The nanobody in this exercise covers a mixed surface on a RiboL-PSP-HEPN domain-containing protein from Leptospira. Helices supply a largely hydrophobic patch, and the loops around it carry polar and charged side chains. All structures and outcomes here are a computer model's predictions, not laboratory measurements.

The target, which may be one domain of the protein: MNKNIFNEEELNSIIDSFNLELDKLLKHDYGKSEEIEFLATHLYIEQITYYAIGAIDNKLEKLNTLKLSFSKIIQLLELISEDIPFIKRYIPLIKELNNIRNEIAHKIGYSKEKTSNFIEKLSKFRYSSFKNPKNLIKKQTDYLKLFKIDYAYNVVVFTVTSEKLHKKIEDMDKILKNPFKDVEIL

The starting nanobody: QVQLQESGGGLVQAGGSLRLSCAVSGSTVSDYNMGWYRQAPGKQREFVASIFIFGSTDYRDSVKGRFTISRDNAKNTVYLQMNSLKPEDTAVYYCNANALDESGSFRLYIYWGQGTQVTVSS

This is the structural model for those sequences.
Amino acid sequence: MNKNIFNEEELNSIIDSFNLELDKLLKHDYGKSEEIEFLATHLYIEQITYYAIGAIDNKLEKLNTLKLSFSKIIQLLELISEDIPFIKRYIPLIKELNNIRNEIAHKIGYSKEKTSNFIEKLSKFRYSSFKNPKNLIKKQTDYLKLFKIDYAYNVVVFTVTSEKLHKKIEDMDKILKNPFKDVEIL
Amino acid sequence: QVQLQESGGGLVQAGGSLRLSCAVSGSTVSDYNMGWYRQAPGKQREFVASIFIFGSTDYRDSVKGRFTISRDNAKNTVYLQMNSLKPEDTAVYYCNANALDESGSFRLYIYWGQGTQVTVSS
């Protein structure tokens, strides 16, 4: 028996909301600079990472109140995701994205070589949420969209496969519906 | 209407083996990321193994080297071969299928089987 230890109607509502936001994200072309695309992607990844940590261990749901650097947040995710390889696989690229974002934020002259190399790594990444990811690419920075959506996809899959997470499903819905909060300061 | 039916669970002595099957109906198994999850009483459901659409596999560290996930497209079935079983492997094992539907609109679909009990006696 598929034991329903979370509200199945709420879960389906969250999945439906994710599908709606995913459709908007994949079809939307912001026409924004590469710098803005990287910053927006990092903000989305950061929010998903906080949610993923709380989904893995609910004692860490309020981690954001500790004012830790995102580098330390990534280190924590790496530690607690040891047995969750479909989340752990994102960590090396999230670390690199965080380093690129820090260079952009300092405005000391971020490297076009680093951003181009990162996008090339994303073009070779094995996406689990897309059958034909290259068919979705109209410009090279679209790989940032694919990467963040694939990461969110796997965090949602983890969340809905976990038996404890009614509150975390609600928090994921908020993140997916507002993927660009804190981006508007640019 | 996609349905997943697990079979192959049972009682086995520690060190023994079982092979779980997950038969898929209403769709094609190779269109999904397929996975096995398990839940012991009073514990969180946990990831065990997956086989992605692109064919590669992932395992929980505690089962790596003992468990093997595989896919038989002709039989539309996913298997979990479980060797060197331990009492801590005792759980209800669930088959999962998930995919992002790229036709028309991008939709996330998640399906579960009903579960099959695996009991490993010490």
């Amino acid at each position: 028996m598929n034991k329903n230890i979370f509200n199945e109607e709420e879960l389906n509502s969250i999945i439906d909301s994710f599908n709606l936001e995913l459709d908007k994200l994949l079809k939307h072309d912001y026409g924004k600079s590469e710098e803005i695309e990287f910053l927006a992607t990092h903000l989305y990844i950061e929010q998903i990472t906080y949610y993923a940590i709380g989904a893995i261990d609910n004692k860490l749901e309020k981690l954001n109140t500790l004012k830790l650097s995102f580098s330390k947040i990534i280190q924590l995710l790496e530690l607690i995701s040891e047995d969750i390889p479909f989340i752990k696989r994102y960590i090396p690229l999230i670390k690199e994205l965080n380093n690129i974002r820090n260079e952009i934020a300092h405005k000391i002259g971020y490297s076009k070589e680093k951003t181009s190399n990162f996008i090339e790594k994303l073009s070779k990444f094995r996406y689990s949420s897309f059958k034909n990811p290259k068919n979705l690419i109209k410009k090279q920075t679209d790989y940032l969209k694919l990467f963040k959506i694939d990461y969110a996809y796997n965090v949602v899959v983890f969340t809905v496969t976990s038996e404890k997470l009614h509150k975390k499903i609600e928090d994921m819905d908020k993140i997916l519906k507002n993927p660009f909060k804190d981006v508007e300061i640019l | 209407q996609v349905q997943l039916q697990e079979s192959g669970g049972g009682l086995v002595q520690a060190g023994g083996s079982l092979r779980l099957s997950c038969a898929v109906s209403g769709s094609t198994v190779s269109d999904y990321n397929m996975g096995w999850y398990r839940q012991a009483p009073g514990k969180q459901r946990e990831f065990v193994a997956s086989i992605f659409i692109f064919g590669s596999t992932d395992y929980r560290d505690s089962v790596k080297g003992r468990f093997t996930i595989s896919r038989d497209n002709a039989k539309n079935t996913v298997y979990l071969q479980m060797n060197s079983l331990k009492p801590e492997d005792t759980a209800v094992y669930y088959c999962n299928a998930n995919a992002l539907d790229e036709s028309g609109s991008f939709r996330l679909y998640i399906y579960w089987g009903q579960g099959t009990q695996v009991t490993v006696s010490s």

Numbering runs sequentially along each chain, without an antibody scheme. CDR1, CDR2 and CDR3 are the nanobody's binding loops. A script chooses the substitutions, always in the binder, and each trial is compared with the baseline, the best design so far.

## Trial 1

Changing phenylalanine 106 to asparagine in CDR3 leaves predicted affinity about the same. The ring lies against the target's Leu22, Leu26 and Leu136, whereas the smaller amide keeps only Leu26. Binder Leu100 and Glu102 gain contacts, which may compensate. The baseline keeps phenylalanine.

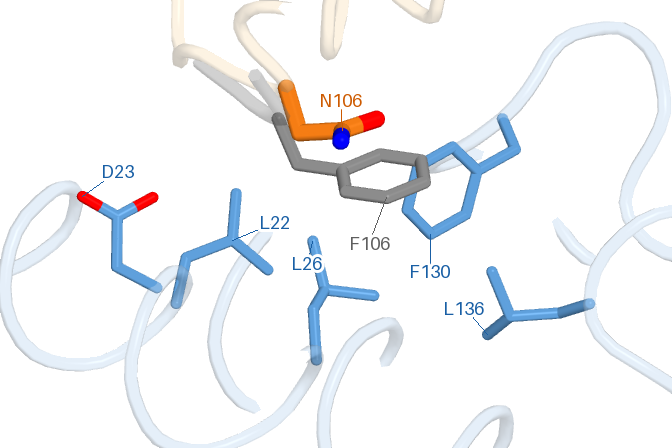
Phenylalanine 106 to asparagine near target Leu22, Leu26 and Leu136, with the old side chain gray, the new one orange and target residues blue. Throughout, dashed lines are the polar contacts of just the one model drawn; the text counts only contacts that most of the models share.

## Trial 2

With asparagine 98 to histidine in CDR3, predicted affinity increases. Asparagine hydrogen-bonds to target Tyr153 and touches Val157. Histidine does the same, but also lays its ring against Tyr153 and bonds to it through the backbone. A compact, polar ring seems well suited to a tyrosine, which offers both a flat face and a hydroxyl. His98 enters the baseline.

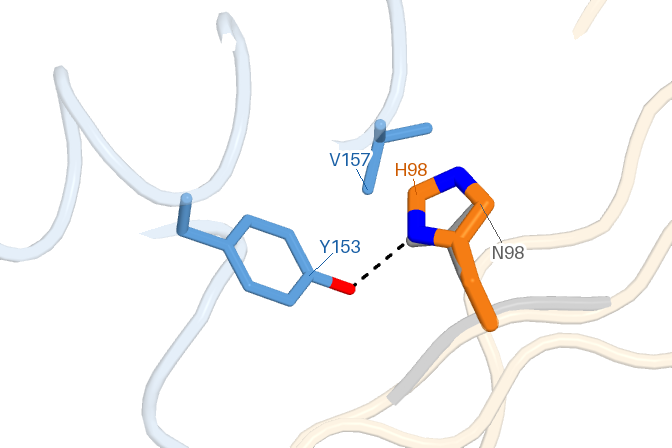
Asparagine 98 to histidine beside target Tyr153 and Val157.

## Trial 3

This trial combines aspartate 31 to glutamate and asparagine 33 to histidine in CDR1, phenylalanine 54 to tyrosine in CDR2, and tyrosine 111 to phenylalanine in CDR3. Predicted affinity is much lower. Glu31 preserves the salt bridge to target Lys131, and position 111 makes no lasting contact either way. However, His33 lacks asparagine's hydrogen bond to target Tyr153, and Tyr54 trades the target's Arg126, Tyr127 and Ser128 for the Lys131 backbone. Either loss could matter, and the set is dropped.

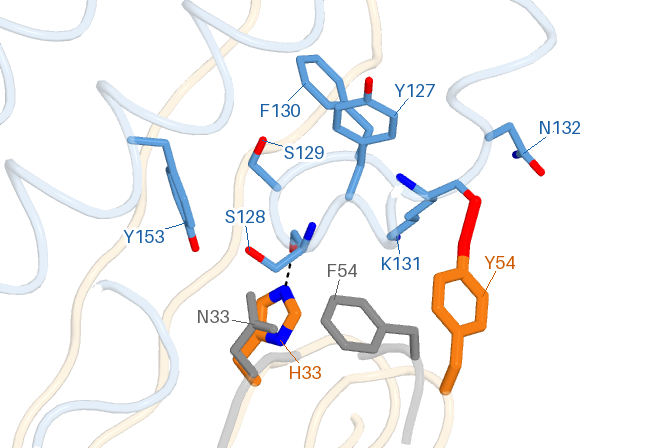
Phenylalanine 54 to tyrosine and asparagine 33 to histidine, with target Ser128, Lys131 and Tyr153.

## Trial 4

Serine 56 to aspartate, in CDR2, makes little difference to predicted affinity. Serine has no consistent partner in the baseline, while aspartate forms a salt bridge with target Arg126. Such pairs can gain little because both charges must shed water, and the binder's Gln39 and Gln44 also lose contacts. Serine stays.

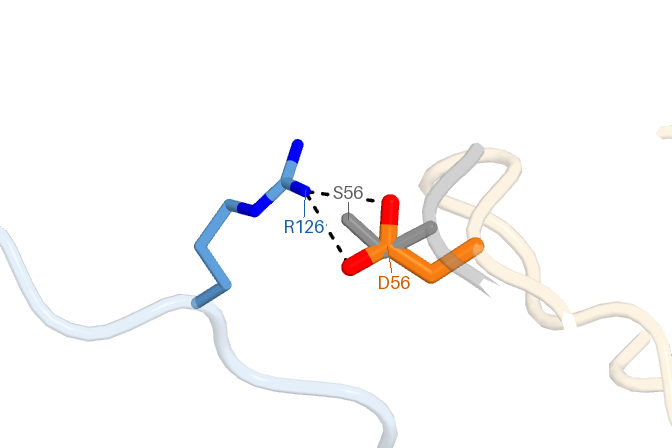
Serine 56 to aspartate next to target Arg126.

## Trial 5

After phenylalanine 54 to leucine, serine 105 to glycine, isoleucine 110 to leucine and tyrosine 111 to proline, the modelled interaction gets far weaker. The binder moves on the target. Leu54 gives up the ring's hold on target residues Arg126 to Ser128, and Leu110 loses close packing with Ile15, Val157 and Val160. Positions 105 and 111 have little contact to lose, though glycine and proline can reshape a backbone. Nothing is carried forward.

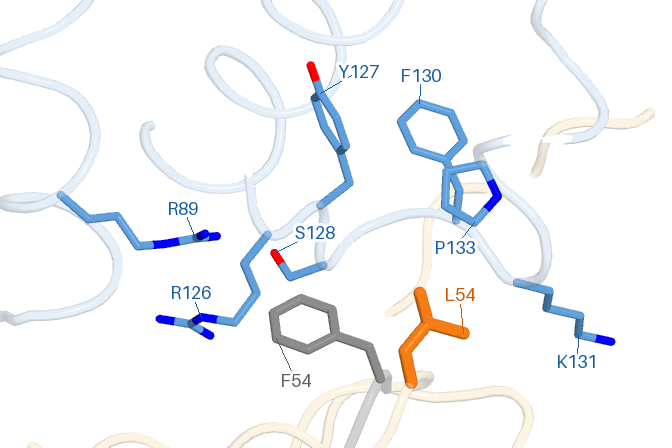
Phenylalanine 54 to leucine along the target loop from Arg126 to Pro133.

## Trial 6

Histidine 98 to phenylalanine, on its own, sharply decreases predicted affinity. The new ring cannot make histidine's side-chain hydrogen bond to target Tyr153 and sits instead among Ile15, Val157, Val160 and Thr161. As the binder shifts, its Asp31 loses target Lys131 and its Asn33 loses Ser128. Since asparagine and histidine both fare better, this position probably needs polarity more than extra hydrophobic contact. His98 remains.

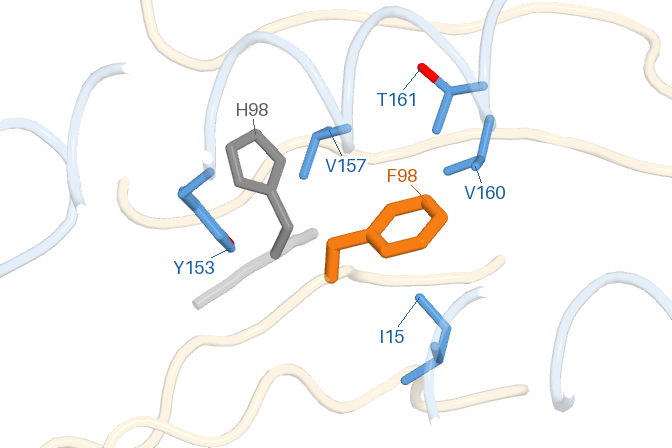
Histidine 98 to phenylalanine among target Ile15, Tyr153, Val157, Val160 and Thr161.

## Trial 7

The substitutions are asparagine 33 to glutamate, phenylalanine 52 to leucine, alanine 99 to isoleucine and tyrosine 109 to aspartate, and predicted affinity is far lower. Glu33 loses the hydrogen bonds to the target's Ser128 backbone and Tyr153, plausibly because glutamate cannot donate as an amide does. Leu52 only grazes Ser128, where the ring rested. Ile99 keeps its backbone bond to Tyr153, and position 109 stays clear of the target. The baseline is unchanged.

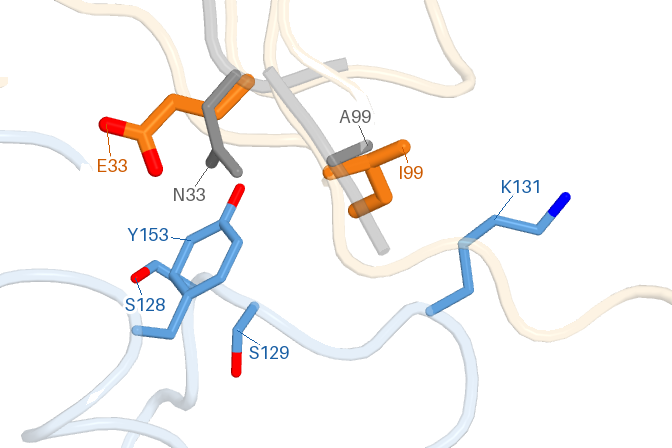
Alanine 99 to isoleucine and asparagine 33 to glutamate near target Ser128 and Tyr153.

## Trial 8

Asparagine 33 to serine, leucine 100 to serine, phenylalanine 106 to tyrosine and isoleucine 110 to serine together make the modelled interaction much weaker. The variant cannot be placed reliably, so its contacts are unknown. In the baseline, Leu100 and Phe106 cover target Leu22 and Phe130, and Ile110 covers Ile15, Val157 and Val160. Small, polar serines would likely leave much of this greasy surface bare. The variant is discarded.

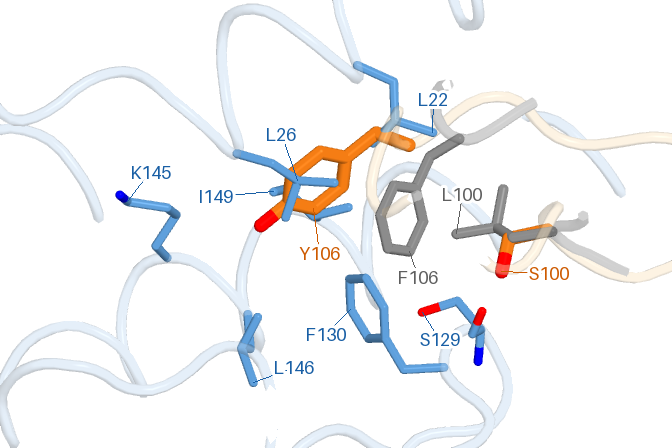
Phenylalanine 106 to tyrosine and leucine 100 to serine, laid onto the baseline's pose near target Leu22, Leu26 and Phe130.

## Trial 9

Within CDR3, leucine 100 to asparagine, serine 105 to asparagine, arginine 107 to aspartate and tyrosine 109 to aspartate bring a steep decrease in predicted affinity. The binder settles differently. Asn100 still meets target Ser129 and Tyr153 but loses the nonpolar Leu22 and Phe130, while Asp107 only brushes Asn19, which arginine lay against. Asn105 and Asp109 find no partner. Lost hydrophobic cover is one possible cause, and none of these is kept.

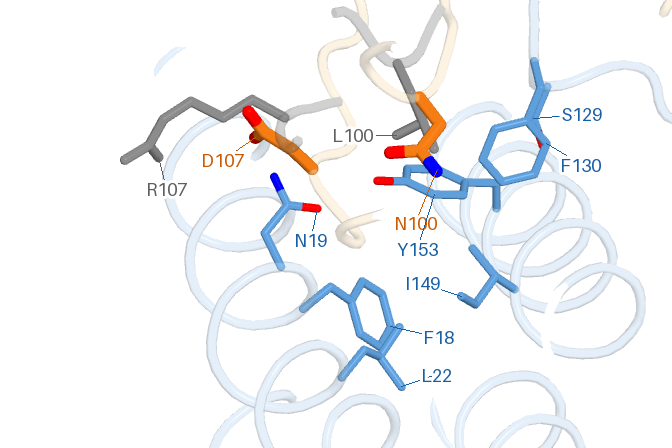
Leucine 100 to asparagine and arginine 107 to aspartate, with target Asn19, Leu22, Phe130 and Tyr153.

## Trial 10

With aspartate 31 to asparagine, isoleucine 53 to phenylalanine, alanine 99 to isoleucine and phenylalanine 106 to leucine, predicted affinity is higher. In CDR2, Phe53 rests on the target's Ser128, Phe130 and Lys131, a loop that isoleucine scarcely reaches. Asn31 exchanges the salt bridge to Lys131 for a hydrogen bond, Ile99 loses the backbone bond to Tyr153, and Leu106 retains Leu22, Leu26 and Phe130. The added ring is an appealing explanation, but its effect is not isolated. All four join the baseline.

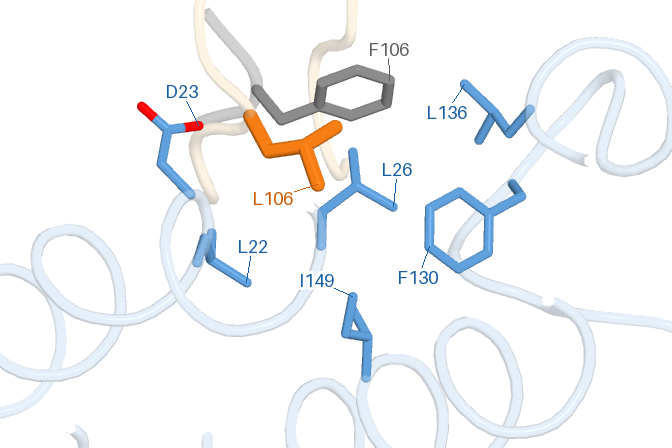
Phenylalanine 106 to leucine near target Leu22, Leu26 and Phe130.

## Trial 11

Aspartate 58 to glycine, serine 105 to glycine, arginine 107 to proline and leucine 108 to tyrosine make the modelled interaction weaker. The binder changes position, and Tyr108 leaves leucine's site on target Ile15, Phe18, Tyr153 and Val156, also losing the backbone bond to Asn19. The larger ring may not fit there. Pro107 releases Asn19 too, Gly105 loses a hydrogen bond to target Asp23, and Gly58 hardly reaches Pro85. The baseline stands.

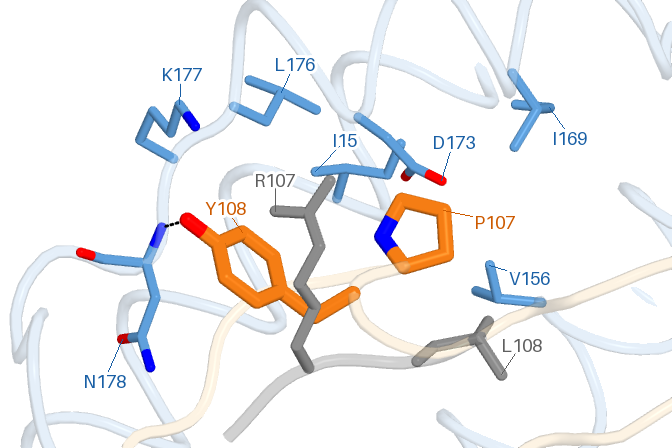
Leucine 108 to tyrosine and arginine 107 to proline, with target Ile15, Val156, Leu176 and Asn178.

## Trial 12

Next come phenylalanine 52 to histidine, serine 56 to glycine, aspartate 58 to tryptophan and leucine 106 to lysine. Predicted affinity decreases greatly. The binder is displaced, and Lys106 abandons target Leu22, Leu26 and Phe130, a patch with nothing to offset a charge. His52 still meets target Ser128, Gly56 loses a marginal contact with Arg126, and Trp58 adds Arg89 to its contact with Pro85. The lysine is a suspect, though unproven, and the set is dropped.

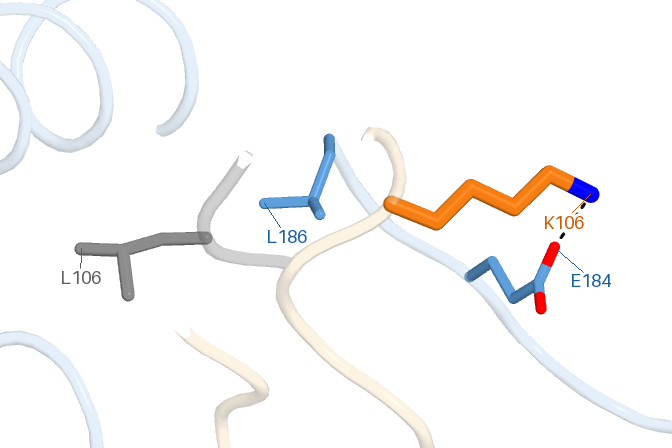
Leucine 106 to lysine, with the old binder laid onto the new pose and target Glu184 and Leu186 drawn.

## Trial 13

For phenylalanine 53 to serine, phenylalanine 54 to histidine, asparagine 96 to tyrosine and histidine 98 to tryptophan, predicted affinity is much lower. Ser53 loses target Phe130 and Lys131, and His54 holds Arg126 but not Ser128. Tyr96 gains packing against target Val157 and Thr161, while Trp98 touches Tyr153 without hydrogen-bonding to it. The binder shifts, perhaps crowded by the larger CDR3 rings as CDR2 loosens. None is retained.

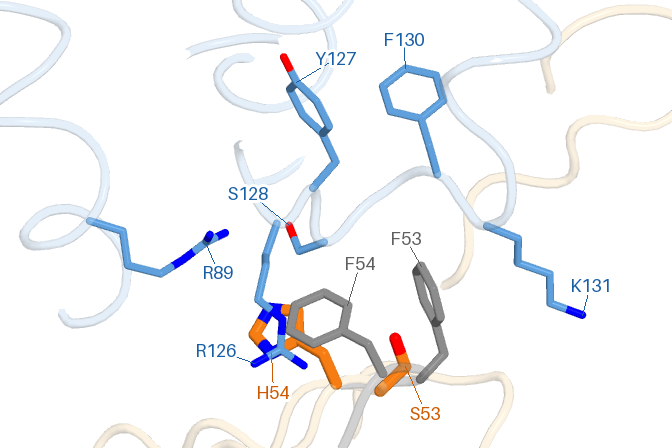
Phenylalanine 54 to histidine and phenylalanine 53 to serine beside target Arg126, Ser128, Phe130 and Lys131.

## Trial 14

Asparagine 33 to glutamine, leucine 106 to asparagine, arginine 107 to tyrosine and leucine 108 to isoleucine leave the modelled interaction far weaker. Gln33 misses the hydrogen bonds to target Ser128 and Tyr153, suggesting that length matters as well as chemistry. Ile108 gains target Leu22 but loses Ile15 and Phe18, and Tyr107 preserves contact with Asn19. Asn106 keeps only Leu26, as it does without harm in trial 1, so suspicion falls more on positions 33 and 108. The baseline holds.

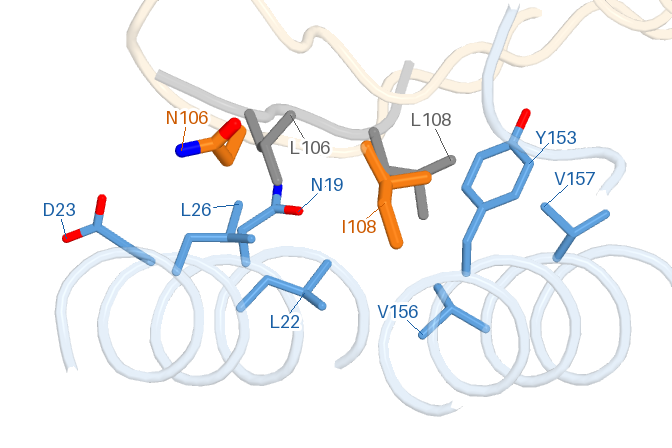
Leucine 108 to isoleucine and leucine 106 to asparagine, with target Asn19, Leu22, Leu26 and Tyr153.

## Trial 15

When asparagine 33 to leucine is combined with phenylalanine 54 to tryptophan, leucine 100 to phenylalanine and serine 105 to aspartate, predicted affinity decreases steeply. No trustworthy binding arrangement emerges, so contacts cannot explain the result. On chemistry alone, Leu33 lacks side-chain hydrogen bonding, the larger rings may crowd the target loop, and Asp105 could repel target Asp23. The variant is set aside.

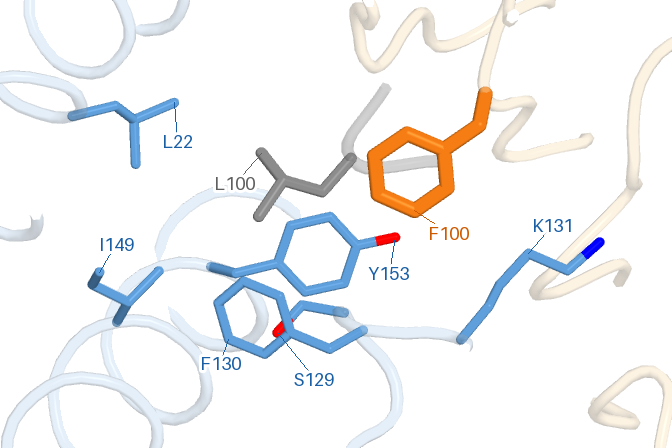
Leucine 100 to phenylalanine, laid onto the baseline's pose among target Leu22, Ser129, Phe130 and Tyr153.

## Trial 16

With serine 56 to aspartate, serine 105 to glycine, tyrosine 109 to leucine and isoleucine 110 to leucine, the modelled interaction gets stronger. Asp56 forms a salt bridge to target Arg126, although that alone makes little difference in trial 4. Gly105 gives up the bond to target Asp23, Leu110 loosens from Ile15 and Val160, and position 109 remains out of contact. Meanwhile, binder Ile99 gains target Phe130, and Leu100 forms a backbone-to-backbone hydrogen bond with Ser129. CDR3 may be seating better, but the substituted residues' own contacts do not explain the gain. All four are carried forward.

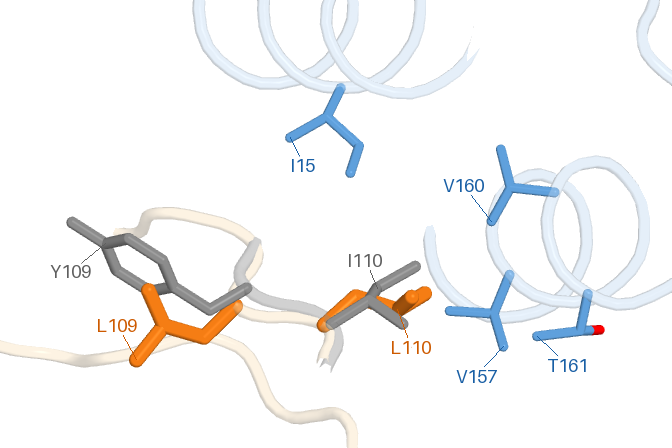
Isoleucine 110 to leucine and tyrosine 109 to leucine, with target Ile15, Val157, Val160 and Thr161.

## Trial 17

Phenylalanine 52 to tryptophan leaves predicted affinity essentially unchanged. The larger CDR2 ring keeps target Ser128 and also reaches Phe86, so there seems to be room for it but little to gain. Phenylalanine stays.

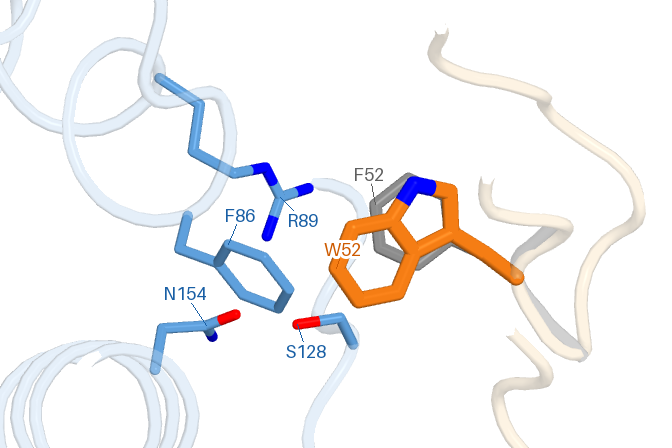
Phenylalanine 52 to tryptophan near target Phe86 and Ser128.

## The resulting design

The best design comes from trial 16, with a confidently modelled interface and a far higher predicted affinity than the start. It carries Asn31, Phe53, Asp56, His98, Ile99, Gly105, Leu106, Leu109 and Leu110.

Its sequence: QVQLQESGGGLVQAGGSLRLSCAVSGSTVSNYNMGWYRQAPGKQREFVASIFFFGDTDYRDSVKGRFTISRDNAKNTVYLQMNSLKPEDTAVYYCNAHILDESGGLRLLLYWGQGTQVTVSS

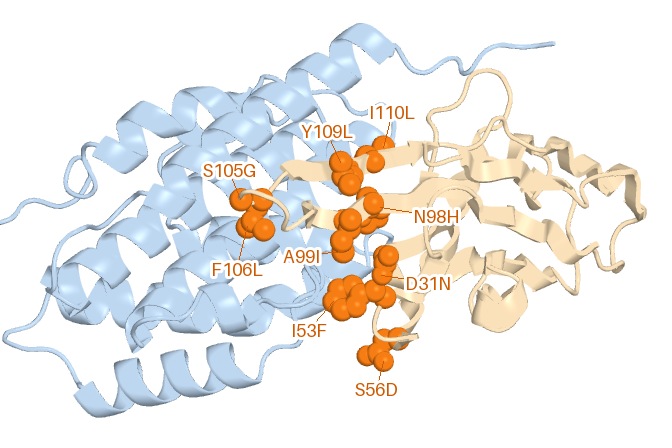
The whole final complex, with the target pale blue, the binder pale orange and side chains that differ from the start as orange spheres.

## What this target wants

The clearest evidence concerns target Tyr153, where the predictions favor histidine at binder position 98, a compact ring that can hydrogen-bond. They also favor keeping Asn33, which links Tyr153 to the Ser128 backbone, although it is only ever replaced alongside other substitutions.

Again on grouped evidence, the predictions favor leucines at binder positions 100 and 108 over the target patch formed by Ile15, Phe18, Leu22, Phe130 and Tyr153. Phenylalanines at binder positions 53 and 54 suit the target loop from Arg126 to Lys131. Binder position 52 accepts phenylalanine or tryptophan, and position 106 tolerates phenylalanine, leucine or asparagine.

The predictions argue against a wholly nonpolar ring at 98 and, less directly, against polar residues at 100, lysine at 106, or replacing Asn33 and Phe54. An added salt bridge or extra contact does not by itself raise predicted affinity. The favored designs keep the hydrogen bonds at Tyr153 and the hydrophobic cover around them together.